Mutations in a minibinder against a YlbF family regulator

The target is a YlbF family regulator from unclassified Ignavibacteriales, possibly a single domain of it.

Target sequence: MEEEQLTVEQRTRERLNFVSVALGKAILNPEPYQNFIKARDNFCVSDEARESSMEYNTVLRDYQMKANYGGLTPDGEVKIEEARKKAMENKVLNDFYTSQEKLISFYQELNSYLSEKLKLNFATLAKPASSCCG

Starting binder sequence: MSELLEAVERAMRAARDELRSSGLSREQTTRIAAEIAGSLRRQAADPDLDPRAKAQMYQIPDAFLAYLLDEEN

In silico complex, binder last:
Amino acid sequence: MEEEQLTVEQRTRERLNFVSVALGKAILNPEPYQNFIKARDNFCVSDEARESSMEYNTVLRDYQMKANYGGLTPDGEVKIEEARKKAMENKVLNDFYTSQEKLISFYQELNSYLSEKLKLNFATLAKPASSCCG
Amino acid sequence: MSELLEAVERAMRAARDELRSSGLSREQTTRIAAEIAGSLRRQAADPDLDPRAKAQMYQIPDAFLAYLLDEEN
């Protein structure tokens, strides 16, 4: 009967919705995200950290423009690295940048783990014909 | 960290097992899978996330959809 089939579909949809909500909570509010939000909030209220960030970004923009006209030189790479090290001396800015990298790494690790365990690969990981032991 | 990764994996496996055991047609299961992955994708549209983290996170709903629709052999 159509009513019984609709009930099965509705129950199935409800169970999967519950899973989707649980996945959303796990993925959207993990510890690395909470740490990022705290560090971002600290960054947003620190004039010193924002000034340090602006100084670093100015260096990046300056050398990015030079790279567009003649390529990034070894001297440009040194100047960028020196500006990065100076910016990282500010604890609030350091915490903010570090928390961003940790959050990105968390999602990369999650994606890598799920790809391995669930064998999720699209066109980029089509395996060549099996060759034994080489 | 590994507890969270394992919980996410278990949840995704449980969802596919539900679809496979439902007795629903492929059209019905495809529609439900797309709805669920779409819901997860909309939850991930938080404007406060770092754009690079958001880009990585958006791959998860797409991977989930592919997993749900993967055919049993």
């Amino acid at each position: 009967m159509e009513e019984e089939q609709l009930t099965v579909e509705q129950r199935t949809r409800e169970r999967l919705n519950f899973v989707s909500v649980a996945l959303g909570k796990a993925i959207l509010n993990p510890e690395p995200y909470q740490n990022f939000i705290k560090a971002r909030d600290n960054f947003c209220v620190s004039d010193e950290a924002r000034e340090s960030s602006m100084e670093y970004n100015t260096v990046l923009r300056d050398y990015q423009m030079k790279a567009n006209y003649g390529g990034l030189t070894p001297d440009g790479e040194v100047k960028i690295e020196e500006a990065r090290k100076k910016a990282m001396e500010n604890k609030v800015l350091n915490d903010f940048y570090t928390s961003q990298e940790k959050l990105i790494s968390f999602y990369q690790e999650l994606n890598s783990y799920l790809s391995e365990k669930l064998k999720l690969n699209f066109a980029t990981l089509a395996k060549p014909a099996s060759s034994c032991c080489g | 960290m590994s507890e969270l990764l394992e919980a996410v994996e278990r949840a995704m496996r449980a969802a596919r097992d539900e679809l496979r055991s439902s007795g629903l047609s492929r059209e019905q299961t495809t529609r439900i899978a797309a709805e669920i992955a779409g819901s997860l994708r909309r939850q991930a549209a938080d404007p406060d996330l770092d754009p690079r983290a958001k880009a990585q996170m958006y791959q998860i709903p797409d991977a989930f959809l592919a997993y749900l629709l993967d055919e049993e052999n």

All structures and binding outcomes described here are computed, not measured.

Step 1. V8->Y/A11->Y changes binder helix 1, where V8 rests against target L23, L110 and L114, and A11 against L23. Carrying these mutations, the predicted complex appears far less stable than the starting one. Y8 adds hydrogen bonds to the backbone of target A26 and I27, and Y11 reaches target A22. Despite the added contacts, two aromatic rings probably crowd a surface suited to small side chains.

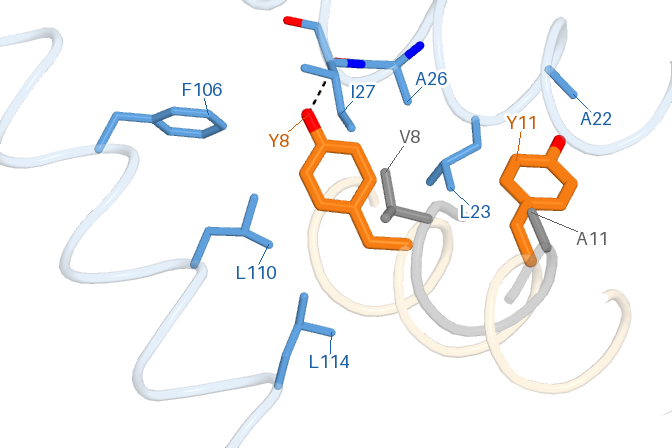
V8->Y/A11->Y near target L23, A26, I27, L110 and L114, with old side chains in gray, new ones in orange and target residues in blue. The close-ups each come from a single predicted structure, whose polar contacts are dashed; only those that persist from model to model count as bonds in the text.

Step 2. S39->F/Q43->I alters binder helix 2, where S39 grazes target S20 and Q43 lightly meets S20, G24 and L28. The pair is predicted to disfavor binding relative to the starting design. I43 settles against target L28, but F39 only brushes V21, so its greasy ring may gain too little burial to replace a polar group usefully.

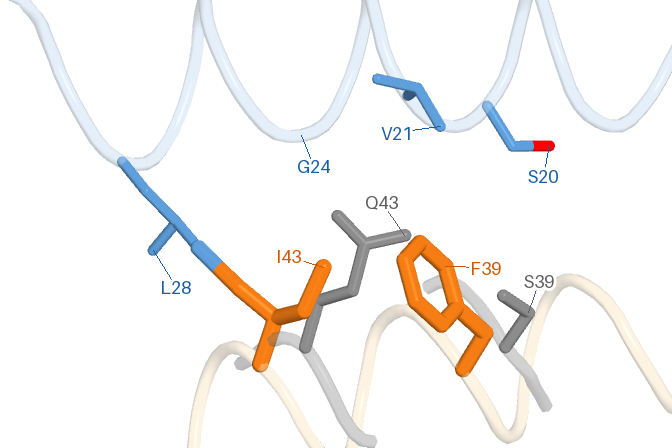
S39->F/Q43->I near target S20, V21, G24 and L28.

Step 3. I36->L/R52->H involves binder I36, in helix 2 against target L16, N17 and S20, and binder R52, in helix 3, which touches target I104 and forms a salt bridge with E101. As modeled, the change appears to leave binding about the same, and the starting design stays. L36 keeps only target L16 and H52 only I104, suggesting that the lost contacts, salt bridge included, contribute little.

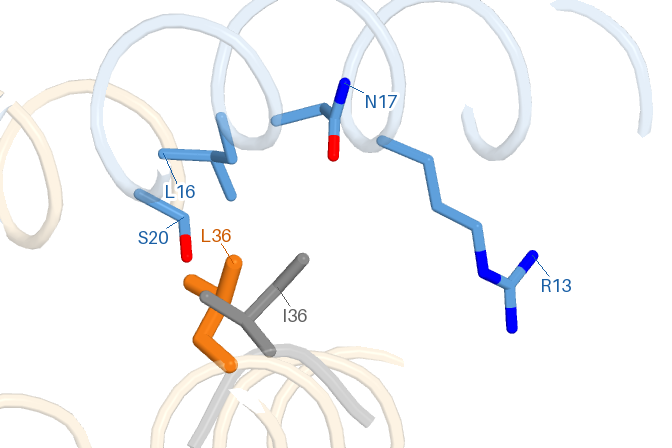
I36->L near target L16, N17 and S20.

Step 4. A15->D/M57->W replaces binder A15, in helix 1 just within reach of target L16 and V19, and binder M57, in helix 3 against target L28 and Y107. The prediction is a setback from the starting design. D15 presses on target L16 and V19, and W57 adds I27, while binder A11 and L40 lose target L23. A carboxylate among nonpolar groups, the bulky indole, or both may be responsible.

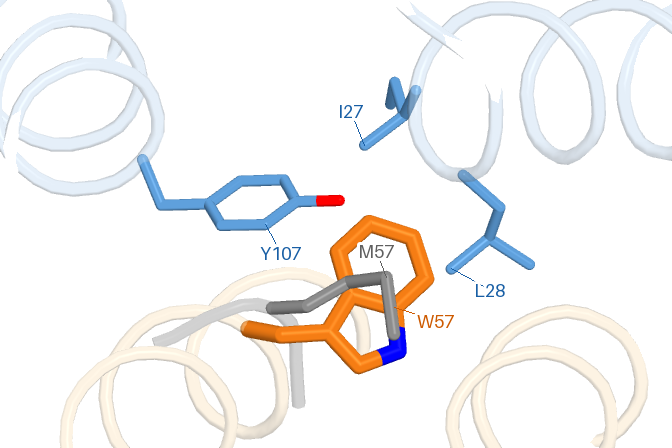
M57->W near target I27, L28 and Y107.

Step 5. A11->T/R13->D returns to binder helix 1, where A11 touches target L23, and R13 lies along target L118 and hydrogen-bonds to the backbone of K117. With these mutations, the modeled complex appears far less stable than the starting one. T11 adds target V19, but D13 has no lasting contact. Aspartate is short and cannot donate arginine's hydrogen bond, a plausible cause, although threonine also brings a hydroxyl to a nonpolar patch.

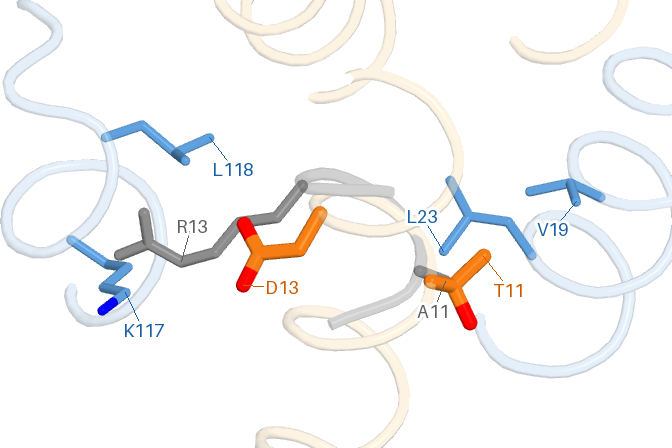
A11->T/R13->D near target V19, L23, K117 and L118.

Step 6. L5->H/Q56->E changes binder L5, in helix 1 against target E109, L110 and Y113, and binder Q56, in helix 3, which touches target Y107 and Q108 and hydrogen-bonds to N111. The pair is predicted to favor binding over the starting design and is carried forward as the best design so far. H5 keeps the leucine's partners, while E56 holds target Q108 and N111 but leaves Y107. These contacts do not explain the gain, and neither mutation can be credited alone.

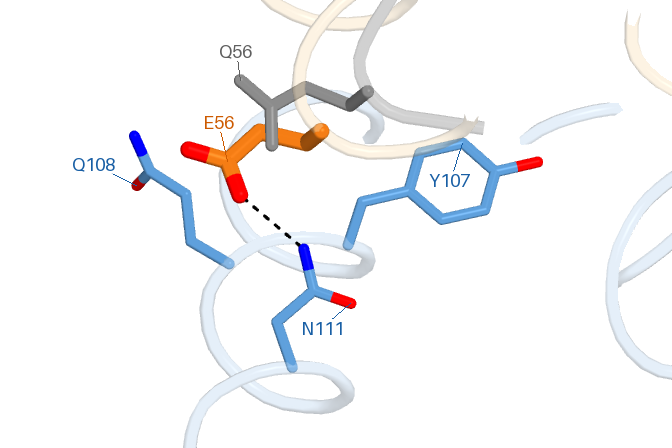
Q56->E near target Y107, Q108 and N111.

Step 7. R13->D/L24->Q replaces binder R13, which engages target K117 and L118, and binder L24, in the loop after helix 1, which covers target V8, E9 and T12. In the model, this appears to impair binding relative to the best design so far. The binder shifts, leaving D13 skimming target Y113 and Q24 against target L16, and binder V8 loses target L23. The two original residues may help hold opposite ends of the interface in register.

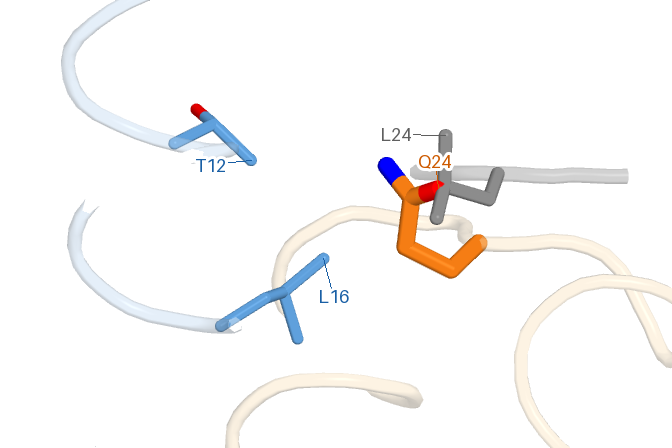
L24->Q near target T12 and L16, with the old binder superposed on the new pose.

Step 8. V8->T/R13->E/D50->E/A53->K spans binder helix 1, the loop before helix 3, and helix 3 itself. V8 meets target L23, I27, L110 and L114, and R13 holds target K117 and L118; D50 grazes target Q100 and I104, and A53 grazes I104 and Y107. The computed result is a large setback from the best design so far. The pose moves, T8 trades target L114 for Y113, and E13 has no stable partner. E50 reaches target Y33 and the A129 backbone, and K53 hydrogen-bonds to target N111. These additions probably cannot offset a buried hydroxyl and the missing arginine.

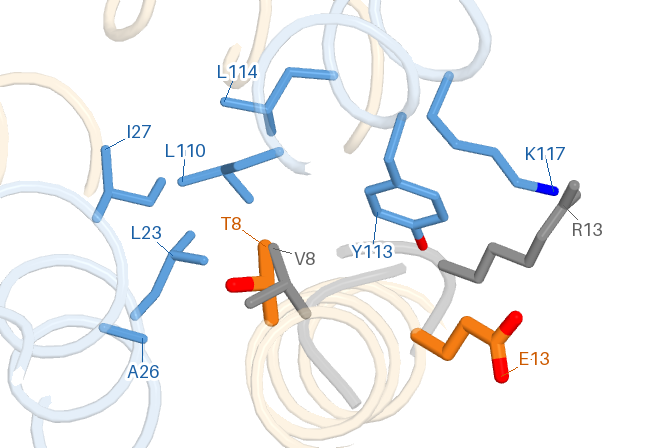
V8->T/R13->E near target L23, I27, L110, Y113, L114 and K117.

Step 9. M12->I/I32->L/I36->A/P51->G touches all three binder helices. M12 lies against target L23, L114 and L118, I32 against target T12, R13 and L16, and I36 against target L16, N17 and S20; P51 makes no regular contact. Carrying these mutations, the predicted complex appears more stable than the best design so far, and all four are kept. I12 retains the methionine's partners, L32 exchanges target L16 for E9, A36 keeps target L16 and a backbone hydrogen bond to S20, and G51 stays free. Binder A15 gains target V19, and binder E56 a hydrogen bond to target Q108. More compact side chains at 12 and 36 may seat the helices better, but no single mutation is isolated.

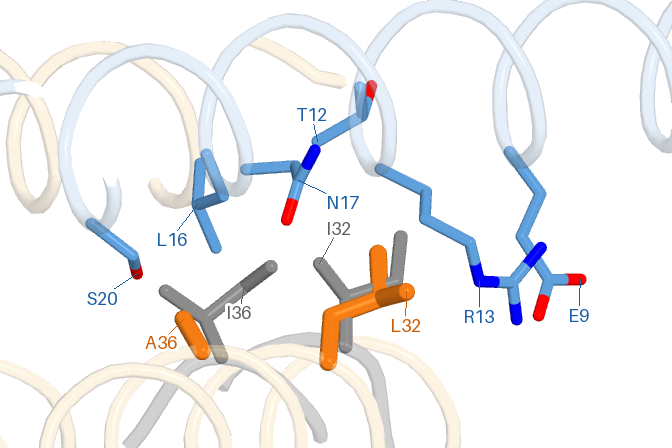
I32->L/I36->A near target E9, T12, R13, L16, N17 and S20.

Step 10. S39->R/M57->L changes binder S39, in helix 2 at the fringe of target S20, and binder M57, in helix 3 against target Y107. The pair has a roughly neutral predicted influence on binding, so the best design so far stands. R39 hydrogen-bonds to target N17 and L57 adds target I27 and L28, while binder P47 and D48 lose target Y33 and R40. The gains and losses may cancel.

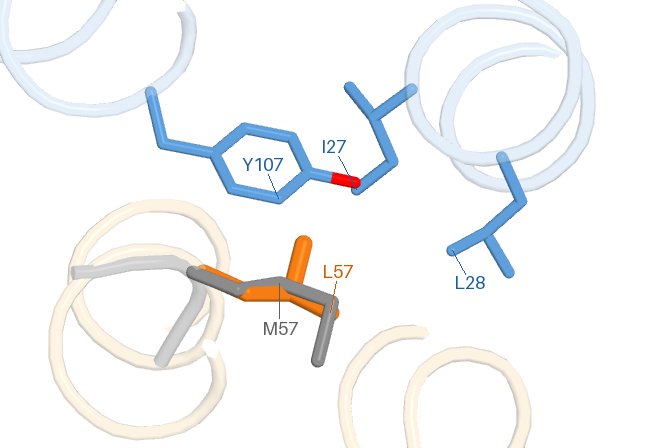
M57->L near target I27, L28 and Y107.

Step 11. A7->R/Q59->R replaces binder A7, in helix 1 without a consistent target partner, and binder Q59, in helix 3 against target N111. The modeled change appears to leave binding much as in the best design so far and is not kept. R7 remains free and R59 still meets target N111. Both positions probably have enough solvent around them to accommodate a long, charged side chain.

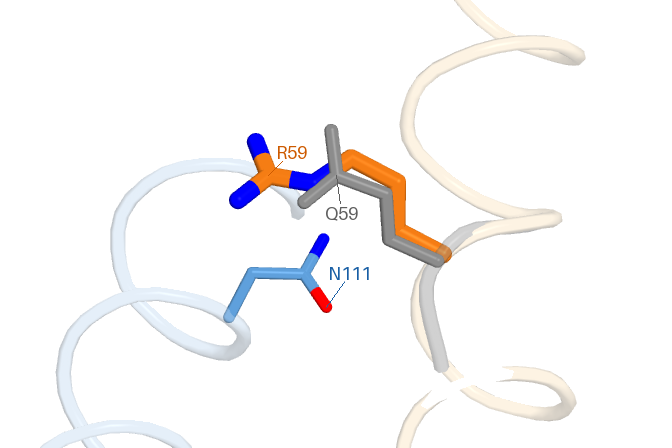
Q59->R beside target N111.

Step 12. E6->N/I12->R/R52->Y/Q59->N alters binder helices 1 and 3. E6 brushes target Y113, I12 sits among target L23, L114 and L118, R52 meets target E101 and I104, and Q59 touches target N111. The prediction is a large setback from the best design so far. N6 and N59 lose their contacts, Y52 lies on target L103 and I104, and R12 only grazes target K117. Binder V8 also loses target L110 and L114. The likeliest cause is that a charged arginine cannot fill the leucine-lined site.

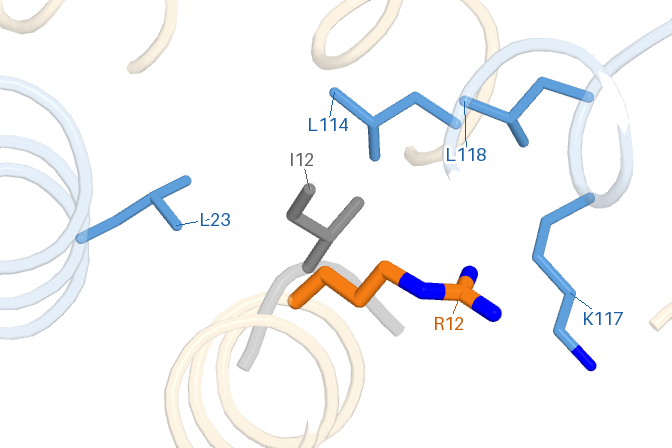
I12->R near target L23, L114, K117 and L118.

Step 13. A33->G/Y67->G changes binder A33, in helix 2 and marginally touching target L16, and binder Y67, in helix 3 against target L118 and L120. With both glycines, the computed complex appears less stable than the best design so far. G33 still grazes target L16, while G67 loses L118 and scarcely reaches L120. Removing the ring probably uncovers these leucines, and glycine may also loosen both helices.

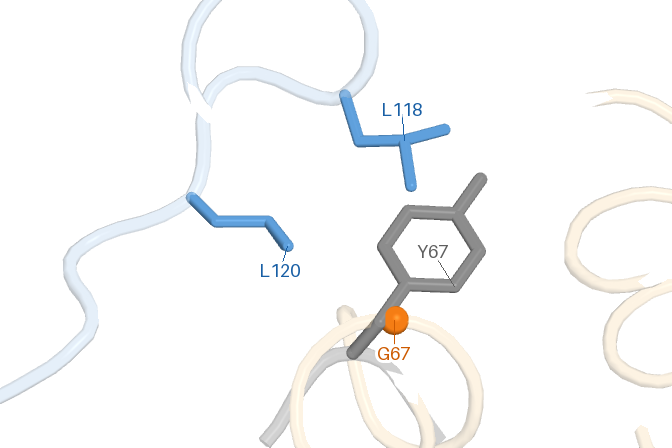
Y67->G near target L118 and L120.

Step 14. V8->L/E18->N affects binder helix 1, where V8 contacts target L23, L110 and L114, and E18 forms a salt bridge with target R15. The pair is predicted to disfavor binding relative to the best design so far. L8 gains target A26 but loses L114, and N18 touches target R15 without pairing charges. Either change could matter, though the results with tyrosine, threonine and leucine are all consistent with position 8 preferring a small, nonpolar residue.

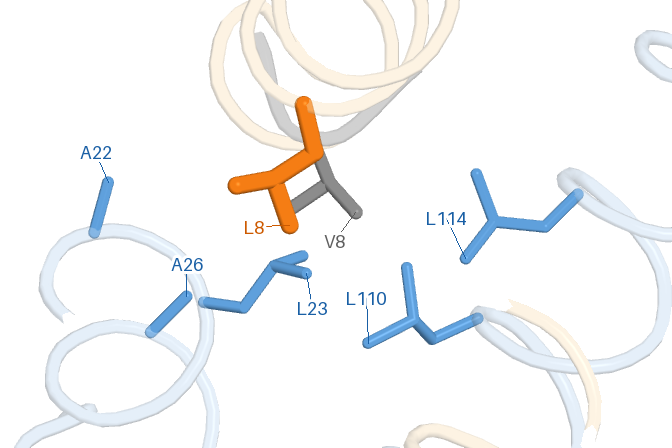
V8->L near target L23, A26, L110 and L114.

Step 15. Q28->Y/L49->M replaces binder Q28, in helix 2 and hydrogen-bonded to target E9, and binder L49, in the following loop against target F36. As modeled, binding appears essentially unaffected, and the best design so far is retained. Y28 rests on target E9 without the hydrogen bond, and M49 touches both target Y33 and F36. These peripheral sites seem to accept alternative ways of making contact.

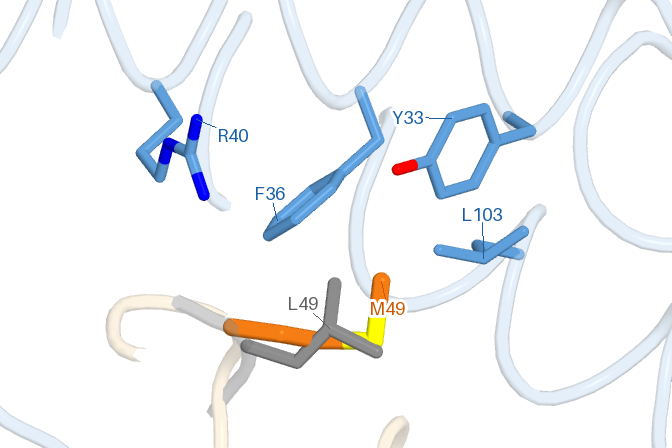
L49->M near target Y33, F36, R40 and L103.

Step 16. A15->K/Q28->T/D48->S/D50->L changes binder helices 1 and 2 and the loop before helix 3. A15 lies against target L16 and V19, Q28 hydrogen-bonds to target E9, the D48 backbone bonds to target R40, and D50 touches target Q100. The computed outcome is a large setback from the best design so far. The binder cannot be placed reliably, so its new contacts are unknown. A lysine in alanine's tight, nonpolar space is one possible cause, in keeping with the setback involving aspartate there.

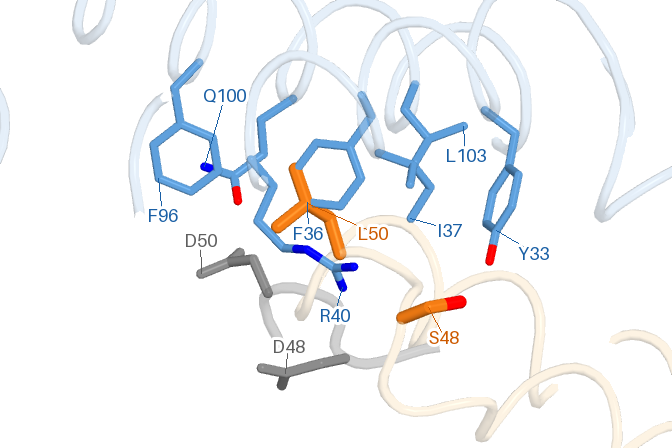
D48->S/D50->L near target Y33, F36, R40 and Q100, with the variant superposed on the earlier design's pose.

The best design overall is that of step 9, carrying L5->H/M12->I/I32->L/I36->A/P51->G/Q56->E. It is predicted to bind better than the starting design, with a confidently modeled interface.

Final binder sequence: MSELHEAVERAIRAARDELRSSGLSREQTTRLAAEAAGSLRRQAADPDLDGRAKAEMYQIPDAFLAYLLDEEN

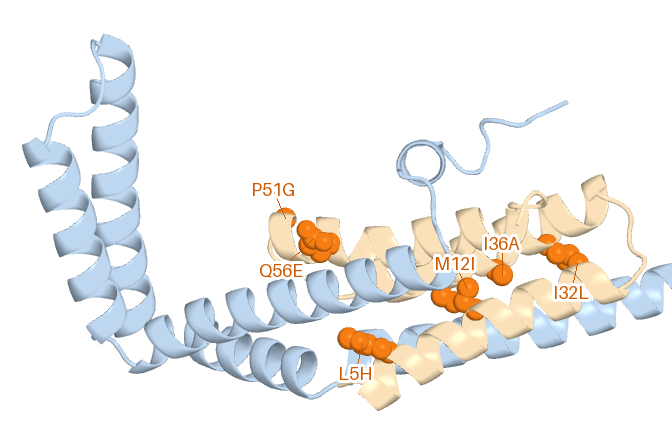
The whole final complex, with the target in pale blue, the binder in pale orange and side chains that differ from the start as orange spheres.

The predictions favor a binder that covers the target's nonpolar surface at L16, V19, L23, L110, L114 and L118 with closely fitting side chains. In binder helix 1, this means valine at 8, isoleucine or methionine at 12, and alanine at 11 and 15. Binder L40, I60 and F64 extend that cover in the model but are never varied. Around it, the favored designs keep binder R13 bonded to the target K117 backbone, Y67 over target L118 and L120, L24 against target T12, and E18 paired with target R15. The best also has binder H5 against target Y113, L32 and A36 along the target helix bearing T12 and L16, and E56 bonded to target Q108 and N111.

Binder positions 7, 28, 49, 52 and 59 appear more tolerant. Because mutations are always made together, each preference is an inference. The predictions argue against bulky or polar residues at binder positions 8 and 11, charges at 12 and 15, acids at 13, and glycine in place of Y67. Extra contacts alone do not ensure better predicted binding.